The target is a Tol-pal system-associated acyl-CoA thioesterase from Alphaproteobacteria.

Target sequence: MKPHDFEWPVRVYYEDTDSGGVVYHSIYLNYLERARTEWLRSMGFDQSALARERGLVFAVSRIQVHFLAPARMDDALMITLTLAKQGGASLQLQQQIQRLSDSSVLIRADVRIAMLNGEFRPTRIPPDLLQQTF

Starting nanobody, numbered sequentially along the chain: EVQLVESGGGVVQPGGSLRLSCAASGSIDSIAFMAWYRQAPGKQRELVALIVTESFIESADSVKGRFTISRVNAKDTVYLQMNSLRPEDTALYYCYMYIRLRYIARPYWGQGTLVTVSS

Here is the predicted structure of the unmutated complex.
């Protein structure tokens, strides 16, 4: 198994859980997105500036999520990210959500993000951004 | 350039105690979170403990109740107090910090400090 490229901690709060005390399926997507946002920030990508100055945004074009075990109220989680493949207009990411206390994998996800232009159509990732990313 | 400087490792008998420390050197804006990892010979690196704030601390189950992580923000320093040490705690311990520098943030790793628990 390859080591991950990035990780970000998250604590589960009551608002993230259903009446049974487990995290709603859709909330895991928010955790995955926080890690992607912080990953891009860690490489110097200012997504707001990219959108404002060049009209470019990353958007999820495909996500596949495997729900292996639930996260519960007060769990501390680690959201991991690995860049699996870099395309001209897209990045393929592998992400996991692990419980910090026992390192168990709760969620496994494959995520494809694509660069979109101002007309909301796929466009090439600028080469200067590719050099910064890799 | 930012560097993490670890100290406090050594040889100790079972049941003993050690305190690891790790300080970030250089000009930094803030540290988002800090952690200790360890790697025993022939095993994968594993999380030992993580601290974001005094109210967001977590330890691996294998060390819970025995190890305590803490941070001193004014000194950019993380500590790991290790009590009731066992032979299975023998490992190379790595300091980890996620450090903000102006407009970027990224992970930094220490070089590791060896802890050996044996009679």
């Amino acid at each position: 198994m390859k080591p991950h490229d990035f990780e970000w901690p998250v604590r589960v709060y009551y608002e993230d859980t259903d009446s049974g005390g487990v995290v709603y399926h859709s909330i895991y997507l928010n955790y995955l997105e926080r890690a992607r946002t912080e990953w891009l920030r860690s490489m110097g990508f200012d997504q707001s500036a990219l959108a404002r100055e060049r009209g470019l945004v990353f958007a999820v074009s495909r996500i596949q999520v495997h729900f292996l075990a639930p996260a519960r109220m007060d769990d501390a989680l680690m959201i991991t990210l690995t860049l699996a493949k870099q395309g001209g207009a897209s990045l393929q990411l592998q992400q996991q959500i692990q419980r910090l206390s026992d390192s168990s994998v709760l969620i496994r996800a494959d995520v494809r993000i694509a660069m979109l232009n101002g007309e909301f159509r796929p466009t090439r990732i600028p080469p200067d951004l590719l050099q910064q990313t890799f | 350039e930012v560097q993490l400087v670890e100290s406090g490792g050594g040889v100790v008998q079972p049941g003993g105690s050690l305190r690891l420390s790790c300080a970030a050197s250089g000009s930094i804006d803030s540290i988002a979170f800090m952690a200790w990892y360890r790697q025993a010979p022939g095993k994968q690196r594993e999380l030992v403990a993580l601290i974001v704030t005094e109210s967001f601390i977590e330890s691996a189950d294998s060390v819970k109740g025995r190890f305590t992580i803490s941070r001193v923000n004014a000194k950019d320093t993380v500590y790991l107090q290790m009590n009731s040490l066992r032979p299975e705690d023998t490992a190379l311990y790595y300091c980890y910090m996620y450090i903000r520098l102006r407009y970027i943030a990224r992970p930094y790793w220490g070089q590791g400090t060896l802890v050996t628990v044996s009679s």

All structures and binding effects described here are computed predictions, and none has been measured.

## Trial 1: Leu50 in CDR2

What happens with L50Y, which replaces a leucine that rests against the target's Pro9 and Leu100? The substitution is predicted to be severely damaging. No reliable binding pose emerges, perhaps because a rigid aromatic ring cannot fit the space that suits leucine. The starting design remains the parent sequence.

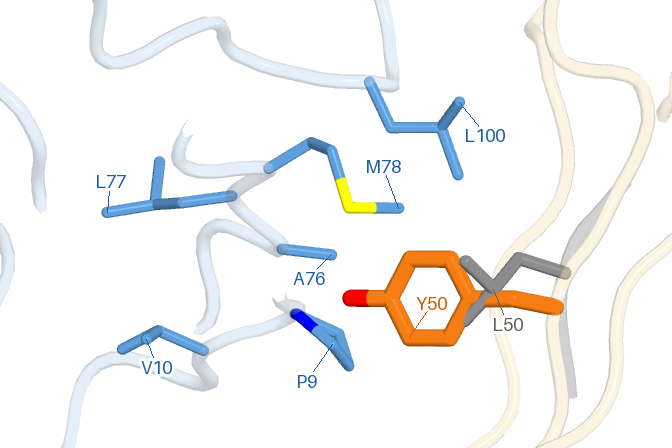
L50Y near target Pro9, Ala76, Met78 and Leu100, with the old side chain in gray, the new one in orange and the target's residues in blue. In every panel, a dashed line is a polar contact in that particular model; the text counts only contacts that most of the models share.

## Trial 2: Phe56 in CDR2

The binder's Phe56 lies against Pro9, Val10, Arg11 and Ala76 on the target's strands. Can a small polar residue take over, as in F56N? This variant is predicted to bind far worse and is dropped. Its placement becomes uncertain, probably because asparagine lacks the broad nonpolar face that covers this patch.

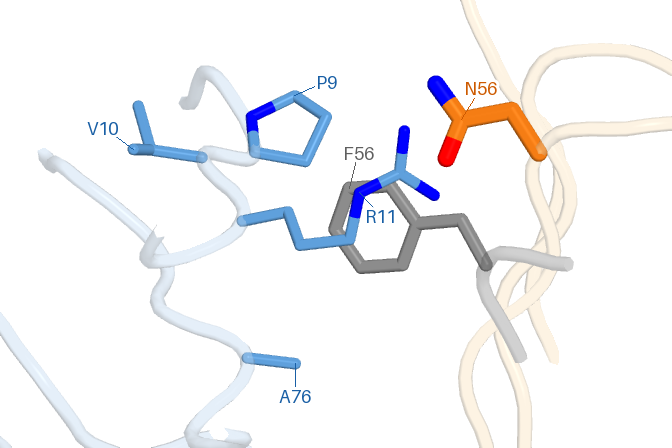
F56N beside target Pro9, Val10, Arg11 and Ala76.

## Trial 3: Tryptophan at 56

How does F56W fare, putting a larger ring on the same patch? It is expected to hurt, though less than asparagine, and Phe56 stays. Again there is no dependable pose. Aromatic character may count for something here, but tryptophan seems to be the wrong size or shape.

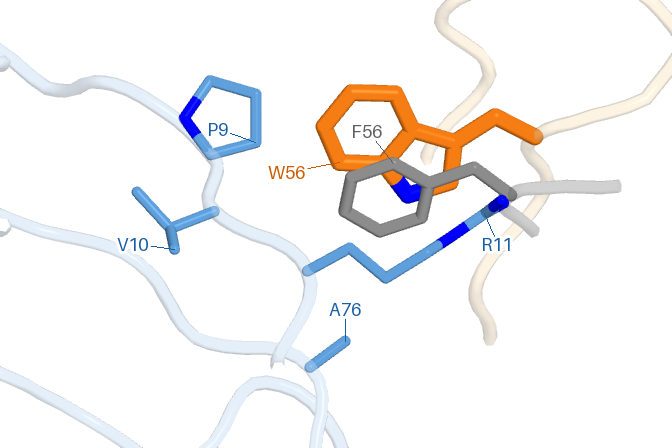
F56W with target Pro9, Val10, Arg11 and Ala76.

## Trial 4: Positions 33, 50 and 106

What do F33W, L50W and R106L do together? In CDR1, Phe33 contacts the target's Trp8 and Pro9. Leu50 meets target Pro9 and Leu100, while Arg106 in CDR3 only grazes target Ser42.

The combination is predicted to destabilize the complex greatly and is discarded. It yields no trustworthy pose. Crowding at position 50 would echo the tyrosine result, but the blame cannot be assigned to any one substitution.

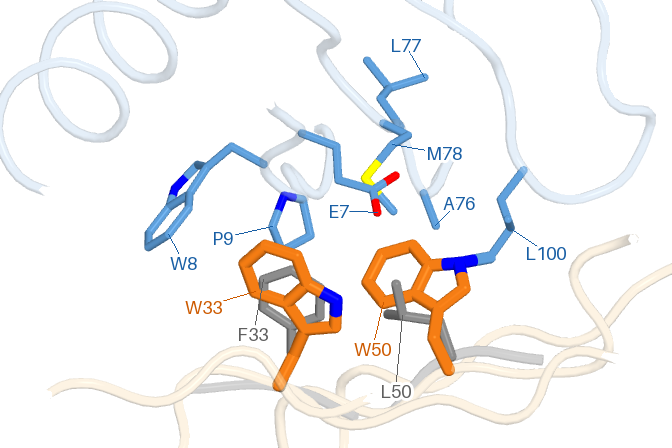
L50W and F33W around target Glu7, Trp8, Pro9, Met78 and Leu100.

## Trial 5: Isoleucine at 56

Can F56I, which is nonpolar but has no ring, stand in for the phenylalanine over target Pro9, Val10, Arg11 and Ala76? The change is predicted to be very harmful, so the parent sequence is unchanged. The binder finds no convincing position. Taken together, the substitutions here suggest that the patch needs a flat ring of phenylalanine's size, and that hydrophobicity alone is not enough.

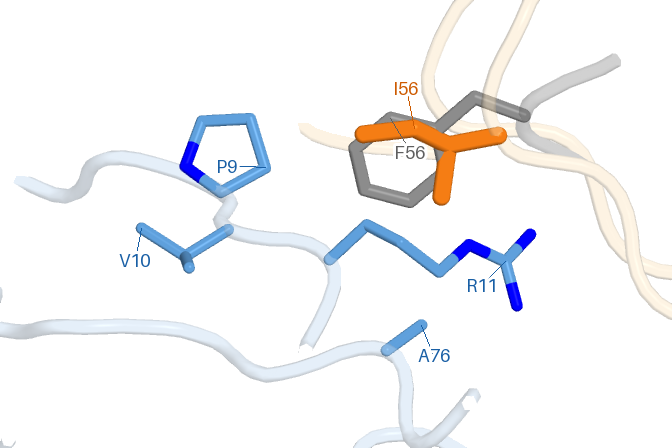
F56I next to target Pro9, Val10, Arg11 and Ala76.

## Trial 6: Phe33 in CDR1

What does F33I do in place of the ring that touches the target's Trp8 and Pro9? The variant is predicted to bind worse and is set aside. Isoleucine reaches the same residues, so the contacts alone do not explain the loss. A branched chain may simply lie less snugly against their rings.

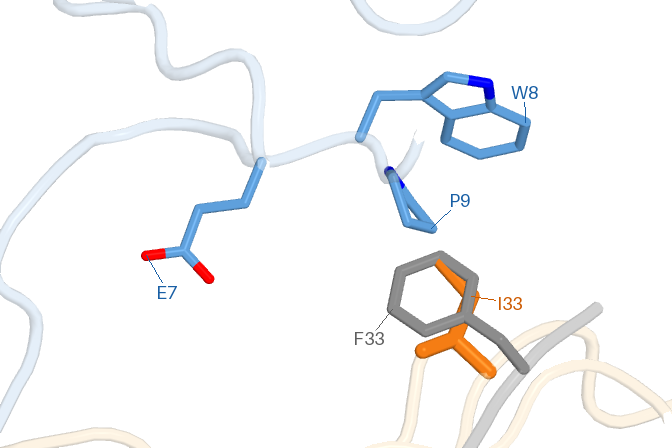
F33I with target Glu7, Trp8 and Pro9.

## Trial 7: Ala105 in CDR3

The binder's Ala105 brushes Arg41 and Ser42 on a target helix. What comes of adding a hydroxyl with A105S? This is predicted to be advantageous, and the variant becomes the parent sequence.

Ser105 packs against Arg41 and forms a backbone-to-backbone hydrogen bond with Ser42. That bond does not use the hydroxyl, so the likely benefit is a loop that settles closer to the helix.

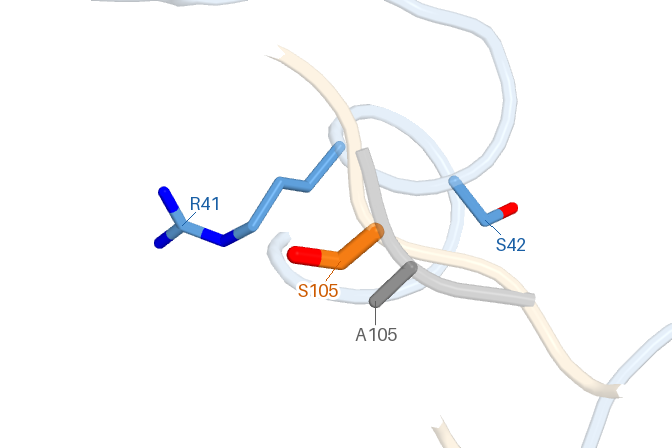
A105S beside target Arg41 and Ser42.

## Trial 8: Tyrosine at 33

How does F33Y, another added hydroxyl, affect the ring resting on target Trp8 and Pro9? It is predicted to be tolerated, with no clear gain, and is not carried forward.

Tyr33 keeps that packing and adds a hydrogen bond to the backbone of target Glu7, while the binder's Ile104 loses contact with target Ser42. These effects may cancel. Set beside the isoleucine result, this suggests that the ring is what matters.

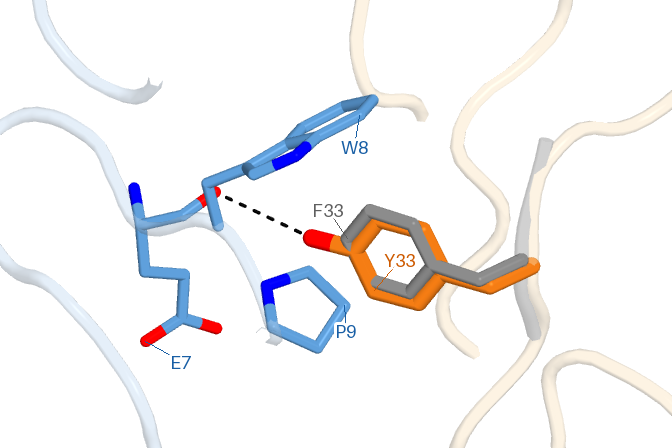
F33Y near target Glu7, Trp8 and Pro9.

## Trial 9: Tyr103 in CDR3

Tyr103 has no persistent contact with the target. Does stiffening its backbone with Y103P matter? The substitution is predicted to be harmless but no improvement, so tyrosine stays. Proline makes no lasting contact either, and the loop apparently accommodates it.

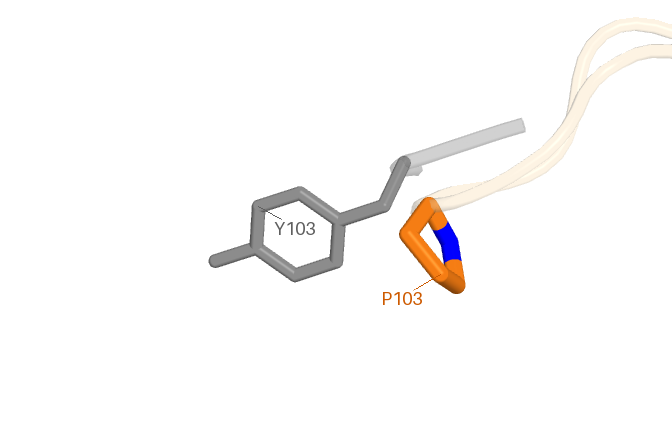
Y103P, with the old binder laid onto the new pose and no target residue close enough to draw.

## Trial 10: Aspartate at 103

What about Y103D, which puts a negative charge in place of that unengaged tyrosine? The variant is predicted to bind about as well as the parent sequence, which is retained. Asp103 also stays off the target, although the binder's Tyr96 now touches target Glu7. Position 103 seems permissive in this pose.

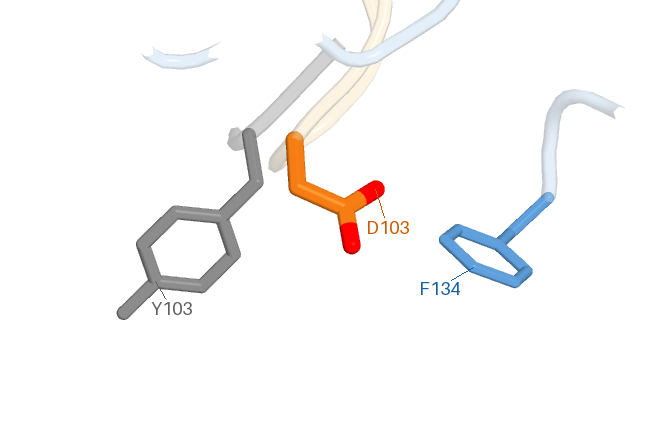
Y103D with target Phe134.

## Trial 11: Ile57 in CDR2

The binder's Ile57 makes a backbone hydrogen bond to the target's Arg11. What does I57E do beside that positive residue? It is expected neither to help nor to hurt, and is not adopted. The backbone bond survives and no salt bridge appears, which probably explains why the side chain matters so little.

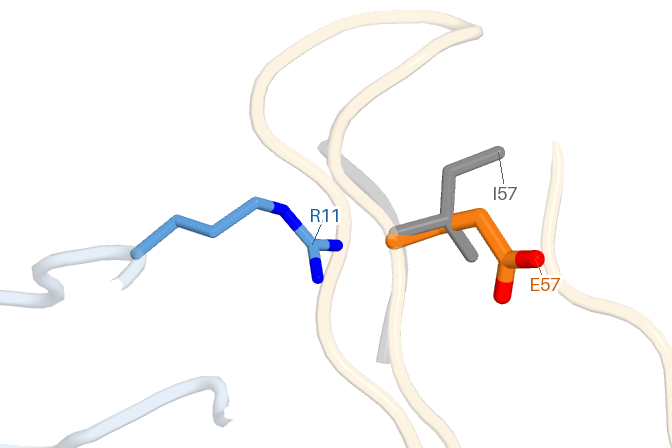
I57E next to target Arg11.

## Trial 12: Positions 30, 100 and 103

How do S30R, R100L and Y103P perform as a set? Ser30 in CDR1 and Tyr103 have no stable target contacts, and the binder's Arg100 in CDR3 only skims target Trp8. The set is predicted to stabilize the complex, and all three substitutions enter the parent sequence.

The pose shifts. Arg30 remains unengaged, the binder's Leu100 packs against target Phe6 and Trp8, and Pro103 meets target Gln132. Phe33 trades target Trp8 for Glu7 and Met78, and the binder's Tyr98 also gains contact with Glu7. Meanwhile, binder Tyr37 loses its hydrogen bond to Glu7, and Leu50 leaves target Pro9.

Leucine plausibly suits the aromatic patch better than a charged arginine, which in the starting design also lay near the like-charged target Arg41. Still, only Y103P has been tried alone, with a neutral result, so the credit belongs to the set.

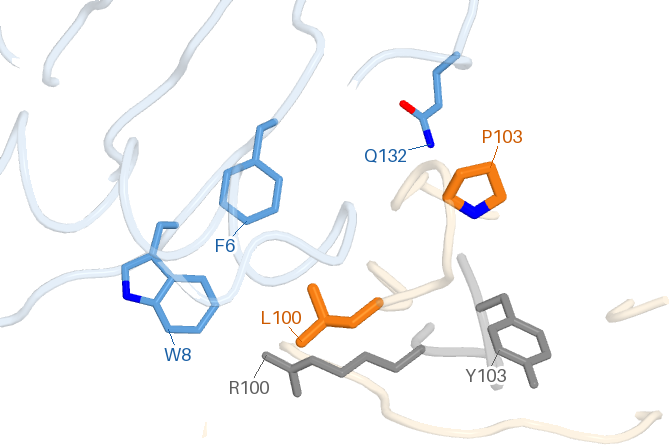
Y103P and R100L with target Phe6, Trp8 and Gln132, the old binder laid onto the new pose.

## Trial 13: Val52 in CDR2

Val52 sits against the target's Pro9. What happens when V52W greatly enlarges it? The substitution is predicted to be strongly damaging and is rejected. Tryptophan touches target Trp8 as well as Pro9, but its bulk may disturb the surrounding fit. An extra contact does not guarantee a better interface.

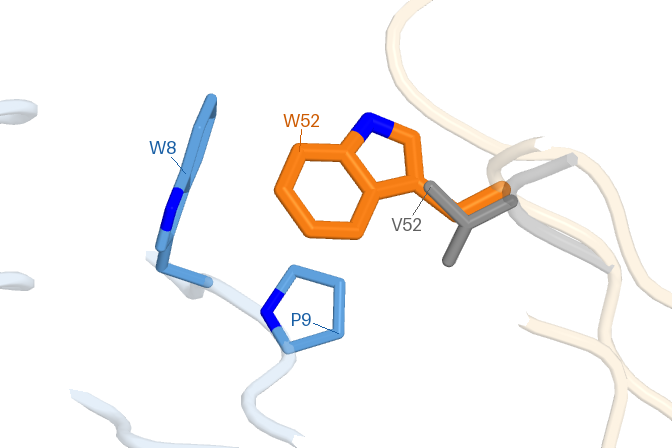
V52W against target Trp8 and Pro9.

## Trial 14: Ile104 in CDR3

Ile104 makes only glancing contact with the target's Thr133. What follows when I104G removes its side chain? This is expected to hurt badly, so isoleucine stays. No well-defined pose remains. Such a light contact hardly explains the loss, but glycine may loosen CDR3, or the isoleucine may support the loop's shape.

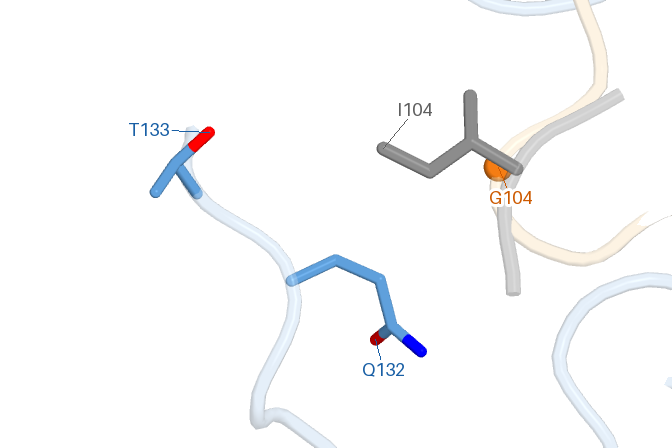
I104G near target Gln132 and Thr133, with the variant laid onto the earlier design's pose.

## Trial 15: Tyr96 in CDR3

The binder's Tyr96 now forms a hydrogen bond with the target's Glu7. How does the design respond to Y96A? It is predicted to bind much worse, and the substitution is dropped. The binder can no longer be placed with confidence. Alanine removes both the hydroxyl and the ring, so the cause could be the lost bond, lost structural support or both.

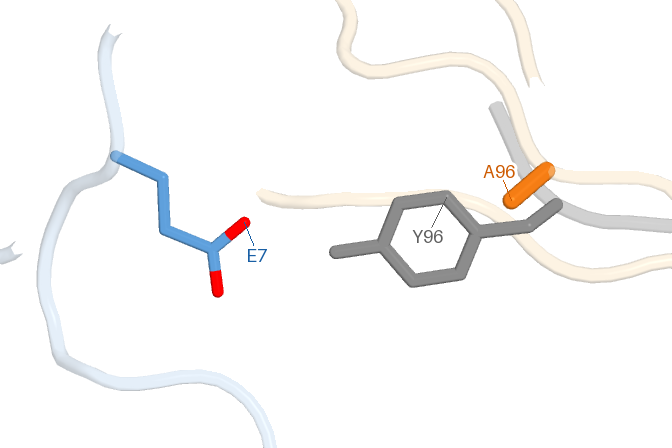
Y96A beside target Glu7.

## Trial 16: Isoleucine at 52

What does V52I do, adding just one carbon to the valine on target Pro9? It is predicted to be harmful, though less so than tryptophan, and Val52 is kept. Isoleucine still contacts Pro9 and gains no new partner. The penalty grows with size, which suggests that there is little spare room.

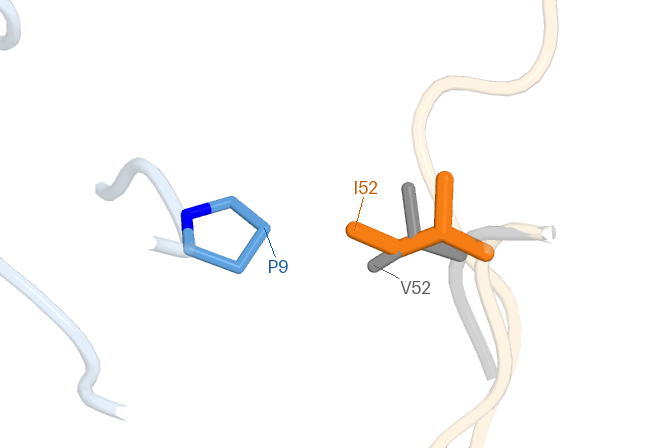
V52I against target Pro9.

## Trial 17: Ala32 in CDR1

Ala32 has no consistent contact with the target. What does the longer side chain of A32L bring? The substitution is predicted to be helpful and joins the parent sequence.

Leu32 lies against target Trp8 and Pro9, and the binder's Tyr98 gains a hydrogen bond to the backbone of target Glu7. Some contacts disappear: Tyr98 leaves target Phe6, the binder's Leu100 leaves Trp8, and Pro103 leaves Gln132. Leucine probably covers nonpolar surface left open when Phe33 moved off Trp8.

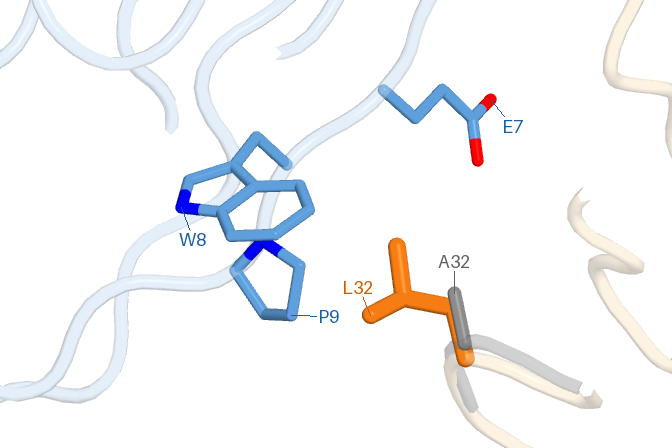
A32L with target Glu7, Trp8 and Pro9.

## The final design

The best design overall carries S30R, A32L, R100L, Y103P and A105S. It is predicted to bind far better than the starting nanobody, with a confidently modelled interface.

Final sequence: EVQLVESGGGVVQPGGSLRLSCAASGSIDRILFMAWYRQAPGKQRELVALIVTESFIESADSVKGRFTISRVNAKDTVYLQMNSLRPEDTALYYCYMYILLRPISRPYWGQGTLVTVSS

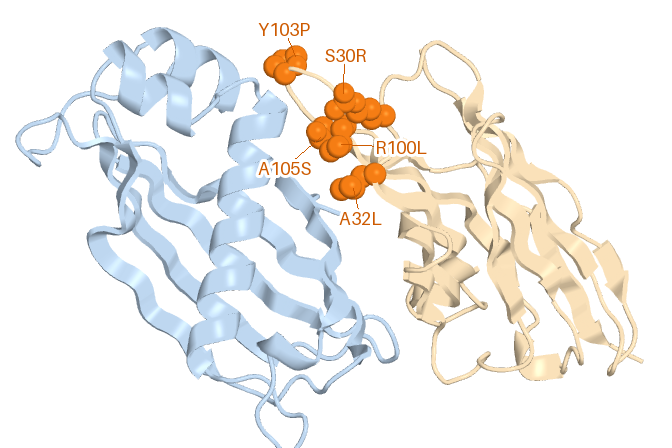
The final complex, with the target in pale blue, the binder in pale orange and the side chains that differ from the start as orange spheres.

## What this target wants

The predictions favor close nonpolar packing along the target's strand from Phe6 to Arg11. Around target Pro9, that means leucine at binder position 32, phenylalanine at 33 (tyrosine is tolerated in an earlier pose), a compact valine at 52 and specifically phenylalanine at 56. The binder's Leu47, Leu50 and Glu58 cover the target's Leu100, while its own Leu100 and Ser105 end up against target Phe6.

Hydrogen bonds complete the modelled interface. The binder's Tyr96 and Tyr98 engage target Glu7, and backbone bonds link binder Ile57 to target Arg11 and binder Asp61 to target Ser101. Positions 57 and 103 appear the most forgiving.

The predictions argue against aromatic bulk at 50, enlarging 52, replacing Phe56, swapping the ring at 33 for a branched chain, and stripping the side chain from Tyr96 or Ile104. They favor added bulk where it reaches uncovered nonpolar surface, as at 32, and penalize it where the fit already seems snug.